Minibinder design against a GAF domain-containing protein

The target is a GAF domain-containing protein from Streptosporangiaceae.

Target sequence: MASDAPSVLENILTGMADLAGVDGAALMLLDGQDRLRAIGATDDDGVLLESAQESVGDGPAIESAASGGLVAIPDLHAARPVGFPNVAVHAPPVRAVLSVPLIEDRELIGVLDFYARDGRVWDRTEAEAGARLGELMVIVLQVLAEIRTDRAPSGQL

Starting binder sequence: MSEFEEFLREKASELIEELAEALRSAYEEIGPEDDGGRRAGLRELERRFYEKAEKYLDEILKLAAAR

Predicted structure:
Amino acid sequence: MASDAPSVLENILTGMADLAGVDGAALMLLDGQDRLRAIGATDDDGVLLESAQESVGDGPAIESAASGGLVAIPDLHAARPVGFPNVAVHAPPVRAVLSVPLIEDRELIGVLDFYARDGRVWDRTEAEAGARLGELMVIVLQVLAEIRTDRAPSGQL
Amino acid sequence: MSEFEEFLREKASELIEELAEALRSAYEEIGPEDDGGRRAGLRELERRFYEKAEKYLDEILKLAAAR
């Protein structure tokens, strides 16, 4: 967002969103205090979605991290318990969300969110594709950590 | 559906190429004097990625085609 060129992570998130057939993807990672922190997204709506969940401390990614399972929300703007209107108000275009827990060696390390700007009932095929992309994201994150992704993708322009 | 399948294959290829470029950059940054376990570790991660990416992306494409 602040840089001119998309980072490697942003390009990878875009590719995964395209493969999942959704409007965007976004990533949260656990910090040293087991809090989910917004890391990156394919567009501004994904940034707002993840920032809102981080700030509110609630949302489909937070629930996915707590359960260790997929969380599928047909419409984020719906009333509780179906949706998360307190989160949705900060990312108005975001409707459907599929939150995929990222697990490395039986340890939760983050959550990958897929989102759409229309309401969607997430079927088993879509959930399975999301889960497979989550497993690939774990390996991507391991690679990026070896090349110190927090420094390399941001560029030194 | 040939057109949709071709689109997904193109996106899968782009994803793989993005990571391959990042790996190439990492190998260049390590340099010849930093041999330790870093090159072996990156090579193992590269192997794991291509092994799973080929399998999972093929599965995703088959799921999309069955839709």
């Amino acid at each position: 967002m602040a840089s001119d060129a998309p980072s490697v992570l942003e390009n990878i998130l875009t590719g995964m969103a395209d493969l999942a057939g959704v409007d965007g993807a976004a990533l949260m990672l656990l910090d040293g205090q087991d809090r989910l922190r917004a890391i990156g997204a394919t567009d501004d709506d994904g940034v707002l979605l993840e920032s809102a969940q981080e700030s509110v401390g609630d949302g489909p990614a937070i629930e996915s991290a707590a359960s260790g399972g997929l969380v599928a929300i047909p419409d984020l703007h719906a009333a509780r318990p179906v949706g998360f209107p307190n989160v949705a108000v900060h990312a108005p275009p975001v409707r459907a969300v599929l939150s995929v827990p990222l697990i490395e060696d039986r340890e939760l390390i983050g959550v990958l969110d897929f989102y759409a700007r229309d309401g969607r009932v997430w079927d088993r095929t879509e959930a399975e594709a999301g889960a497979r992309l989550g497993e690939l994201m774990v390996i991507v994150l391991q690679v990026l950590a070896e090349i110190r992704t927090d420094r390399a993708p941001s560029g030194q322009l | 559906m040939s057109e949709f399948e071709e689109f997904l294959r193109e996106k899968a290829s782009e994803l793989i190429e993005e990571l391959a470029e990042a790996l190439r950059s990492a190998y260049e940054e390590i340099g010849p004097e930093d041999d330790g376990g870093r090159r072996a570790g990156l090579r193992e991660l590269e192997r794991r990625f291509y092994e799973k990416a080929e399998k999972y992306l093929d599965e995703i494409l088959k799921l999309a085609a069955a839709r």

Every structure and every effect on binding described here is a computer prediction, not a measurement.

Problem 1. How does L19S/L57A, one substitution in each binder helix, compare with the starting design?

Solution. It ranks lower. Binder Leu19 rests against target Val140 and Val143, and binder Leu57 against target Leu136. The variant cannot be placed reliably on the target, so its contacts are unknown. Both new side chains are smaller, which probably leaves nonpolar surface uncovered, but the round cannot separate their effects. The starting design remains the incumbent, the best design so far.

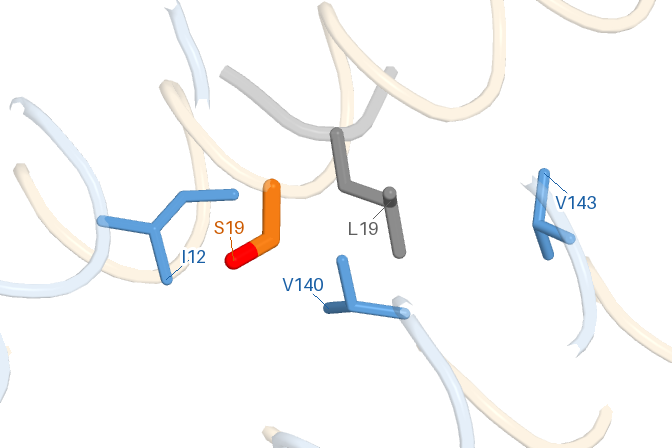
L19S near target Ile12, Val140 and Val143, with the old side chain in gray, the new one in orange and target residues in blue. Only one of the repeated predictions is pictured each time, with dashes for its possible hydrogen bonds; some don't hold up in repeat predictions, and the text doesn't count them.

Problem 2. What does I60V, in the binder's second helix, do to the incumbent?

Solution. Computed binding goes down. Binder Ile60 fits against target Ala129, Arg132 and Leu133, while the valine variant has no dependable binding position. Valine keeps the branched, nonpolar character but is a carbon shorter, so the site appears to need isoleucine's reach.

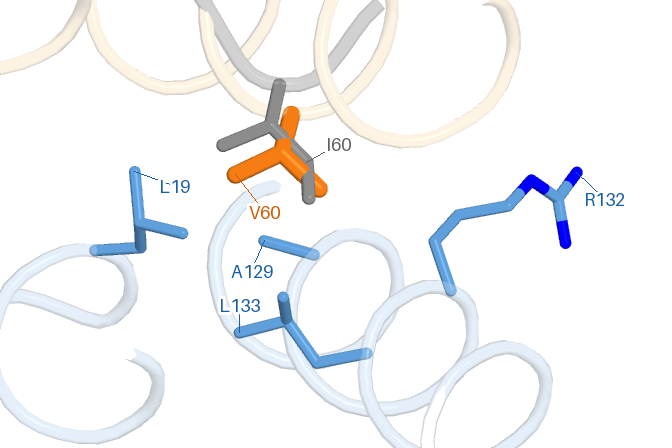
I60V beside target Leu19, Ala129, Arg132 and Leu133.

Problem 3. How does Y56L, also in the second helix, fare?

Solution. The calculation disfavors it. Binder Tyr56 lies against target Arg132, Glu135 and Leu136 and forms a hydrogen bond with Glu135. With leucine, the model is unsure how the proteins meet. Leucine offers neither a broad ring nor a hydroxyl, and either could matter on this partly charged, partly nonpolar surface.

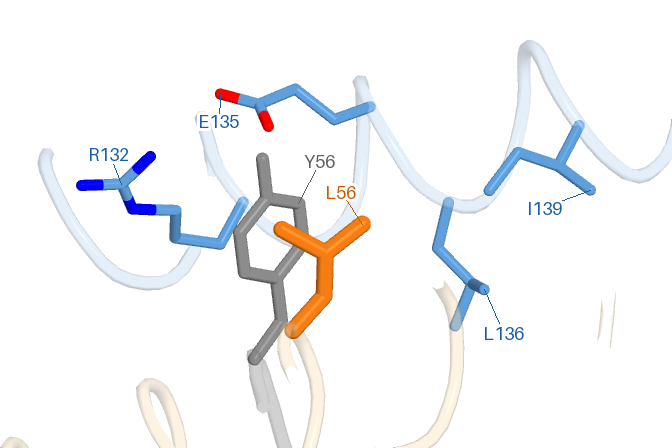
Y56L with target Arg132, Glu135, Leu136 and Ile139.

Problem 4. What happens with L19R in the binder's first helix?

Solution. It is predicted to diminish binding, and no reliable complex emerges. Here the leucine that covers target Val140 and Val143 is replaced on its own. Valines cannot compensate a buried charge, so a need for nonpolar packing would explain this result and also fit the serine of round 1.

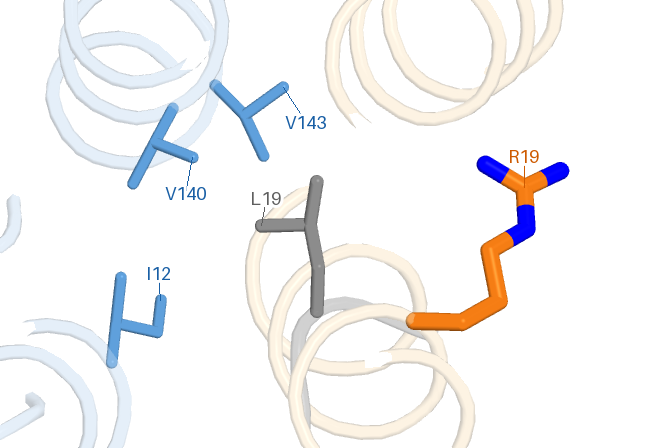
L19R laid onto the earlier design's pose, near target Ile12, Val140 and Val143.

Problem 5. Where does L23I/A53N rank against the incumbent?

Solution. It ranks lower, with an uncertain placement. In the incumbent, binder Leu23 contacts target Val143, and binder Ala53 just grazes target Leu136. Isoleucine branches closer to the backbone and may fit differently, while asparagine brings a larger, polar group toward a nonpolar neighbor. Either could be responsible.

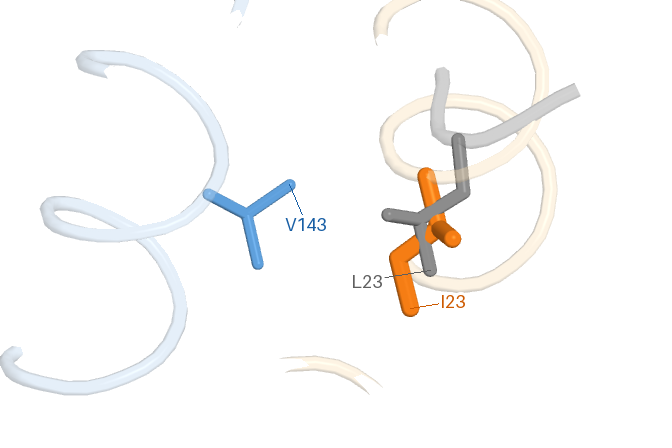
L23I next to target Val143.

Problem 6. What is the effect of L23M/F49V, which alters both helices?

Solution. The pair gives a predicted loss. Binder Leu23 meets target Val143 and binder Phe49 meets target Ile139, but the variant's contacts cannot be established. Both replacements are nonpolar, which suggests that shape and size matter too. Methionine is more flexible than leucine and valine much smaller than phenylalanine, though neither is tested alone.

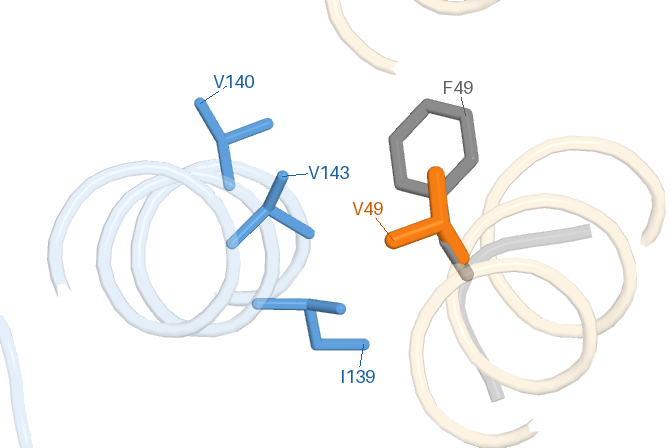
F49V among target Ile139, Val140 and Val143.

Problem 7. How does the calculation treat L8D/L23G, both in the first helix?

Solution. It disfavors the pair and finds no trustworthy arrangement of the chains. Binder Leu8 ordinarily touches target Leu19, and aspartate there could put a negative charge close to target Asp18. Glycine at binder position 23 removes the side chain that meets target Val143 and tends to destabilize helices. Both are plausible causes.

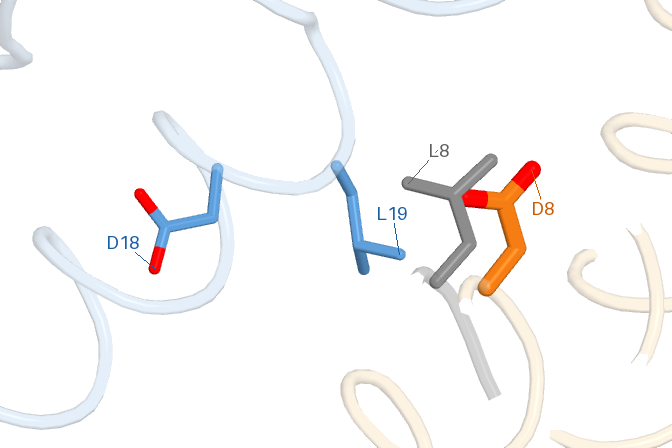
L8D near target Asp18 and Leu19.

Problem 8. What follows from L45T in the second helix?

Solution. Computed binding falls. Binder Leu45 sits against target Gln142 and Val143, whereas the threonine variant has no well-defined position on the target. Threonine is shorter, more polar and less suited to a helix, so it probably cannot cover the same patch. The starting design is still the incumbent.

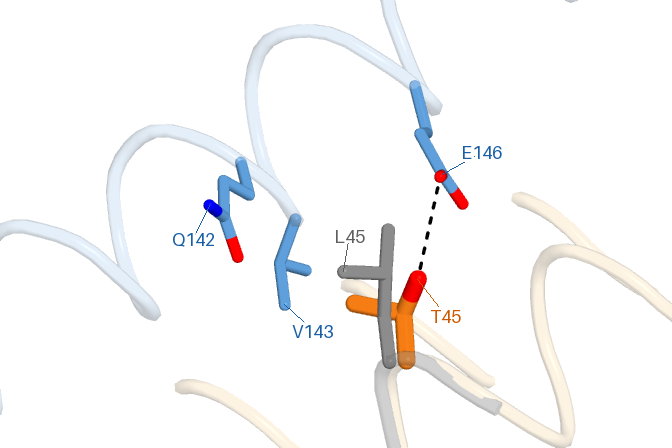
L45T beside target Gln142, Val143 and Glu146.

Problem 9. How does I30V/R48K, one substitution in each helix, compare?

Solution. It ranks higher and becomes the incumbent. Binder Ile30 has no consistent target contact, and Val30 only brushes target Glu146. Binder Arg48 forms a hydrogen bond to target Gln142, which Lys48 gives up for a faint contact with target Ile139.

Elsewhere, binder Ser25 and Glu29 now lie against target Ile147. The end of the first helix may be settling closer to the target, but neither substitution can be credited alone. The hydrogen bond to Gln142 appears dispensable.

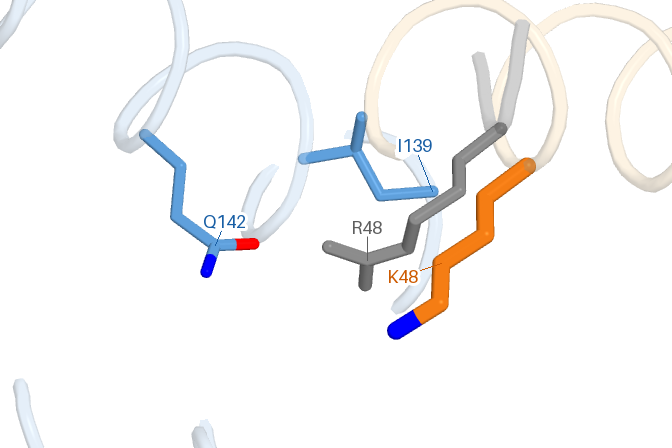
R48K with target Ile139 and Gln142.

Problem 10. What does L63F, near the end of the second helix, do to this incumbent?

Solution. It is predicted to boost binding and is carried forward. In the design it replaces, binder Leu63 contacts only target Thr125, while Phe63 reaches both Thr125 and Glu128. The larger ring plausibly covers more surface at this edge of the interface, where even polar target side chains offer carbon atoms to rest against.

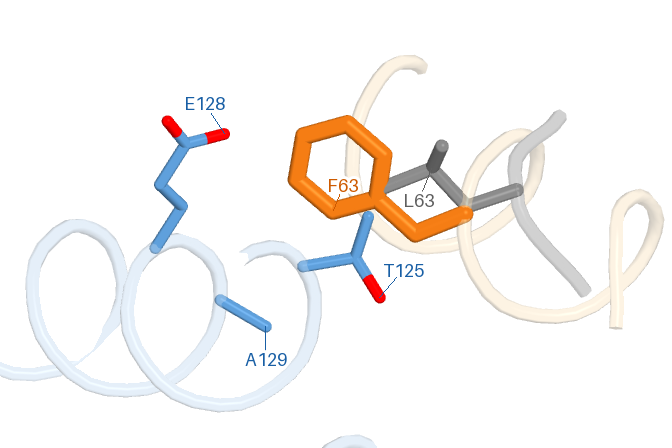
L63F near target Thr125, Glu128 and Ala129.

Problem 11. How does S25V/K62Q, which changes both helices, fare?

Solution. The calculation favors it, making it the new incumbent. Binder position 25 contacts target Ile147 before and after, and nonpolar valine is a more natural partner for isoleucine than serine is. Neither Lys62 nor Gln62 of the binder keeps a regular target contact. That makes Val25 the easier explanation, though the round does not isolate it. The predicted gain comes despite the loss of the salt bridge from binder Lys11 to target Asp18.

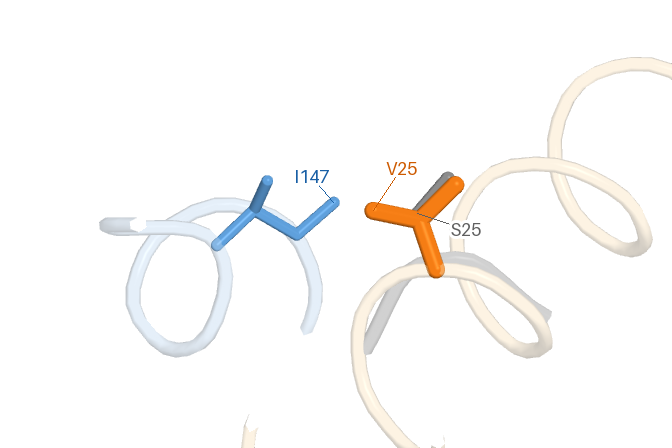
S25V next to target Ile147.

Problem 12. What is the effect of L19K/R67L, in the first helix and at the binder's C-terminus?

Solution. The predicted loss is large, and the variant cannot be positioned with confidence. Lysine puts a charge where binder Leu19 meets target Val140 and Val143, echoing round 4. Binder Arg67 lies against target Glu126 and forms salt bridges with it and with Asp123, which leucine cannot do. The share due to each substitution is unknown, and neither is kept.

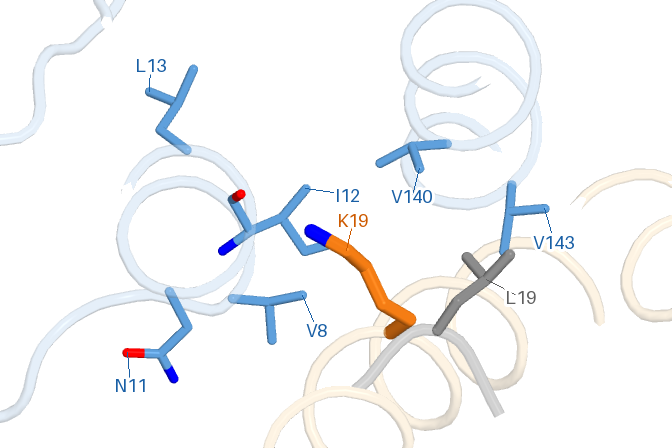
L19K laid onto the earlier design's pose, with nearby target residues including Ile12, Val140 and Val143.

Problem 13. What happens with L61V in the second helix?

Solution. Computed binding goes up, and the variant takes over as incumbent. Binder Leu61 has no lasting target contact, and Val61 makes only a glancing one with target Leu19. Binder Arg38 also comes close to target Arg148, a pairing of like charges that would not be expected to help. These contacts do not explain the result.

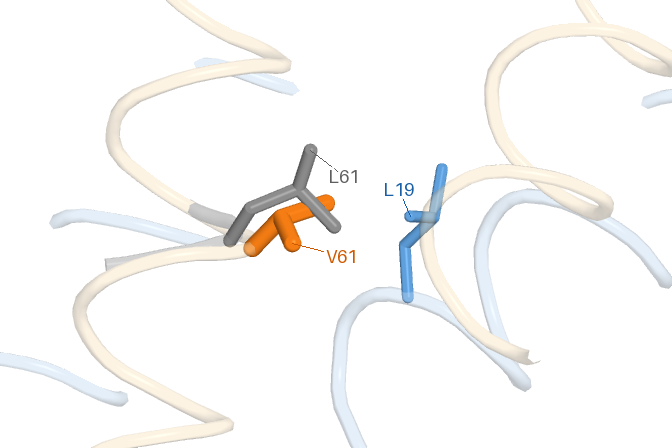
L61V near target Leu19.

Problem 14. Where does A12I, in the first helix, rank?

Solution. It ranks far lower. Binder Ala12 is only lightly in touch with target Leu19, and with isoleucine the model settles on no reliable complex. The bulkier side chain may crowd the target or the binder's own core. A faint contact does not necessarily mean there is room to grow.

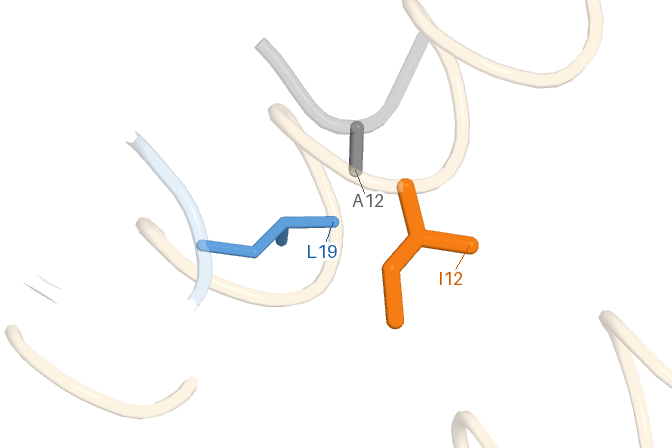
A12I beside target Leu19.

Problem 15. How does Y56L fare when made on the current incumbent?

Solution. Computed binding drops sharply. Binder Tyr56 still lies across target Arg132, Glu135 and Leu136, with its hydrogen bond to Glu135, and the leucine variant again lacks a dependable placement. The substitutions adopted since round 3 do not seem to make up for the missing tyrosine.

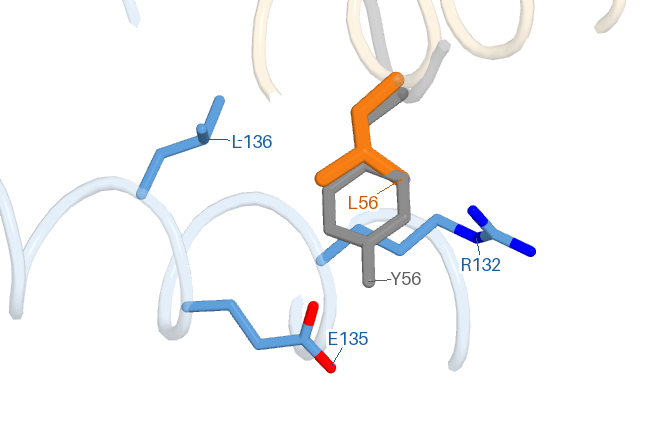
Y56L with target Arg132, Glu135 and Leu136.

Problem 16. What does the combination Y27F/Y56L do?

Solution. It is strongly disfavored by the calculation, and its contacts are unresolved. Binder Tyr27, in the first helix, has no stable target contact, while binder Tyr56 has the packing and hydrogen bond just described. Y56L alone already gives a large predicted loss, so the round says little about Phe27 except that it provides no rescue.

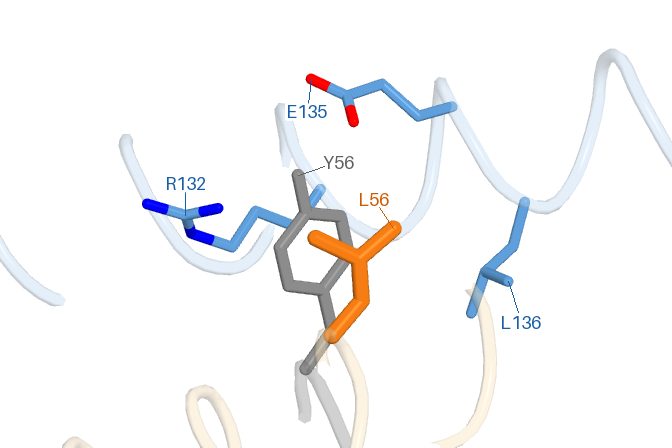
Y56L from the paired substitution, beside target Arg132, Glu135 and Leu136.

Problem 17. How does I60T, in the second helix, compare with the incumbent?

Solution. It is predicted to diminish binding greatly. Binder Ile60 now nestles among target Leu19, Ala129 and Leu133, all nonpolar, and the threonine variant has no convincing position on the target. Threonine is about the size of the valine in round 2, so lost volume could explain both results, with the hydroxyl possibly adding a penalty here.

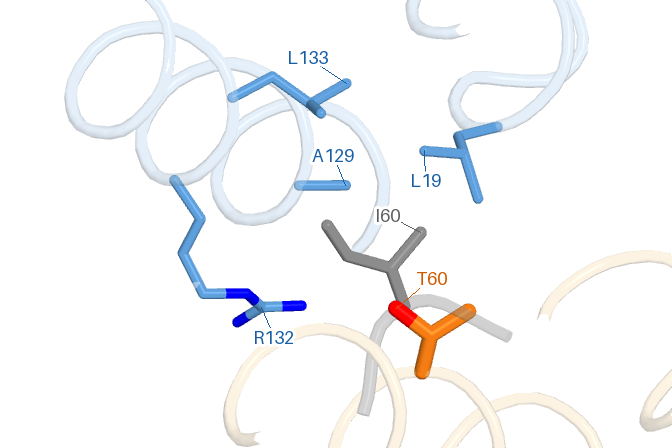
I60T among target Leu19, Ala129, Arg132 and Leu133.

The best design overall is the incumbent from round 13, carrying S25V/I30V/R48K/L61V/K62Q/L63F. It ranks far higher than the starting design, and its interface is predicted with confidence.

Final binder sequence: MSEFEEFLREKASELIEELAEALRVAYEEVGPEDDGGRRAGLRELERKFYEKAEKYLDEIVQFAAAR

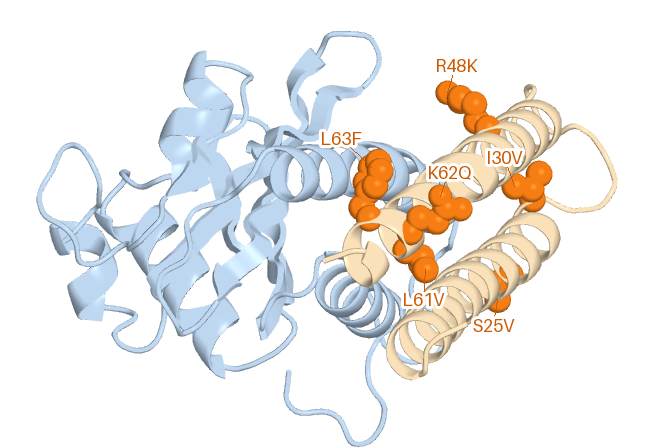
The whole final complex, with the target in pale blue, the binder in pale orange and the side chains that differ from the start as orange spheres.

The predictions favor a binder that covers this target's helical face with closely fitting nonpolar side chains. The clearest preferences are for binder Leu19 against target Val140 and Val143, binder Leu45 against target Ile139, Gln142 and Val143, and binder Ile60 against target Leu19, Ala129 and Leu133. Binder position 56 favors tyrosine, which spans target Arg132, Glu135 and Leu136 and supplies a hydrogen bond. Binder Leu23, Phe49 and Leu57 extend the nonpolar surface, though they are changed only in pairs.

At the edges, the calculation favors phenylalanine at binder position 63, by target Thr125, and, as part of a pair, valine at binder position 25, by target Ile147. It also favors binder Val61, for unclear reasons. In the final model, binder Arg38, Lys52, Glu59 and Arg67 form salt bridges with target Glu146, Glu135, Arg132 and Glu126 respectively, although none is tested alone.

The predictions argue against a charge at binder position 19, shorter or more polar side chains at 45 and 60, leucine in place of Tyr56, and added bulk at Ala12. They favor keeping this central packing intact and making adjustments around its rim.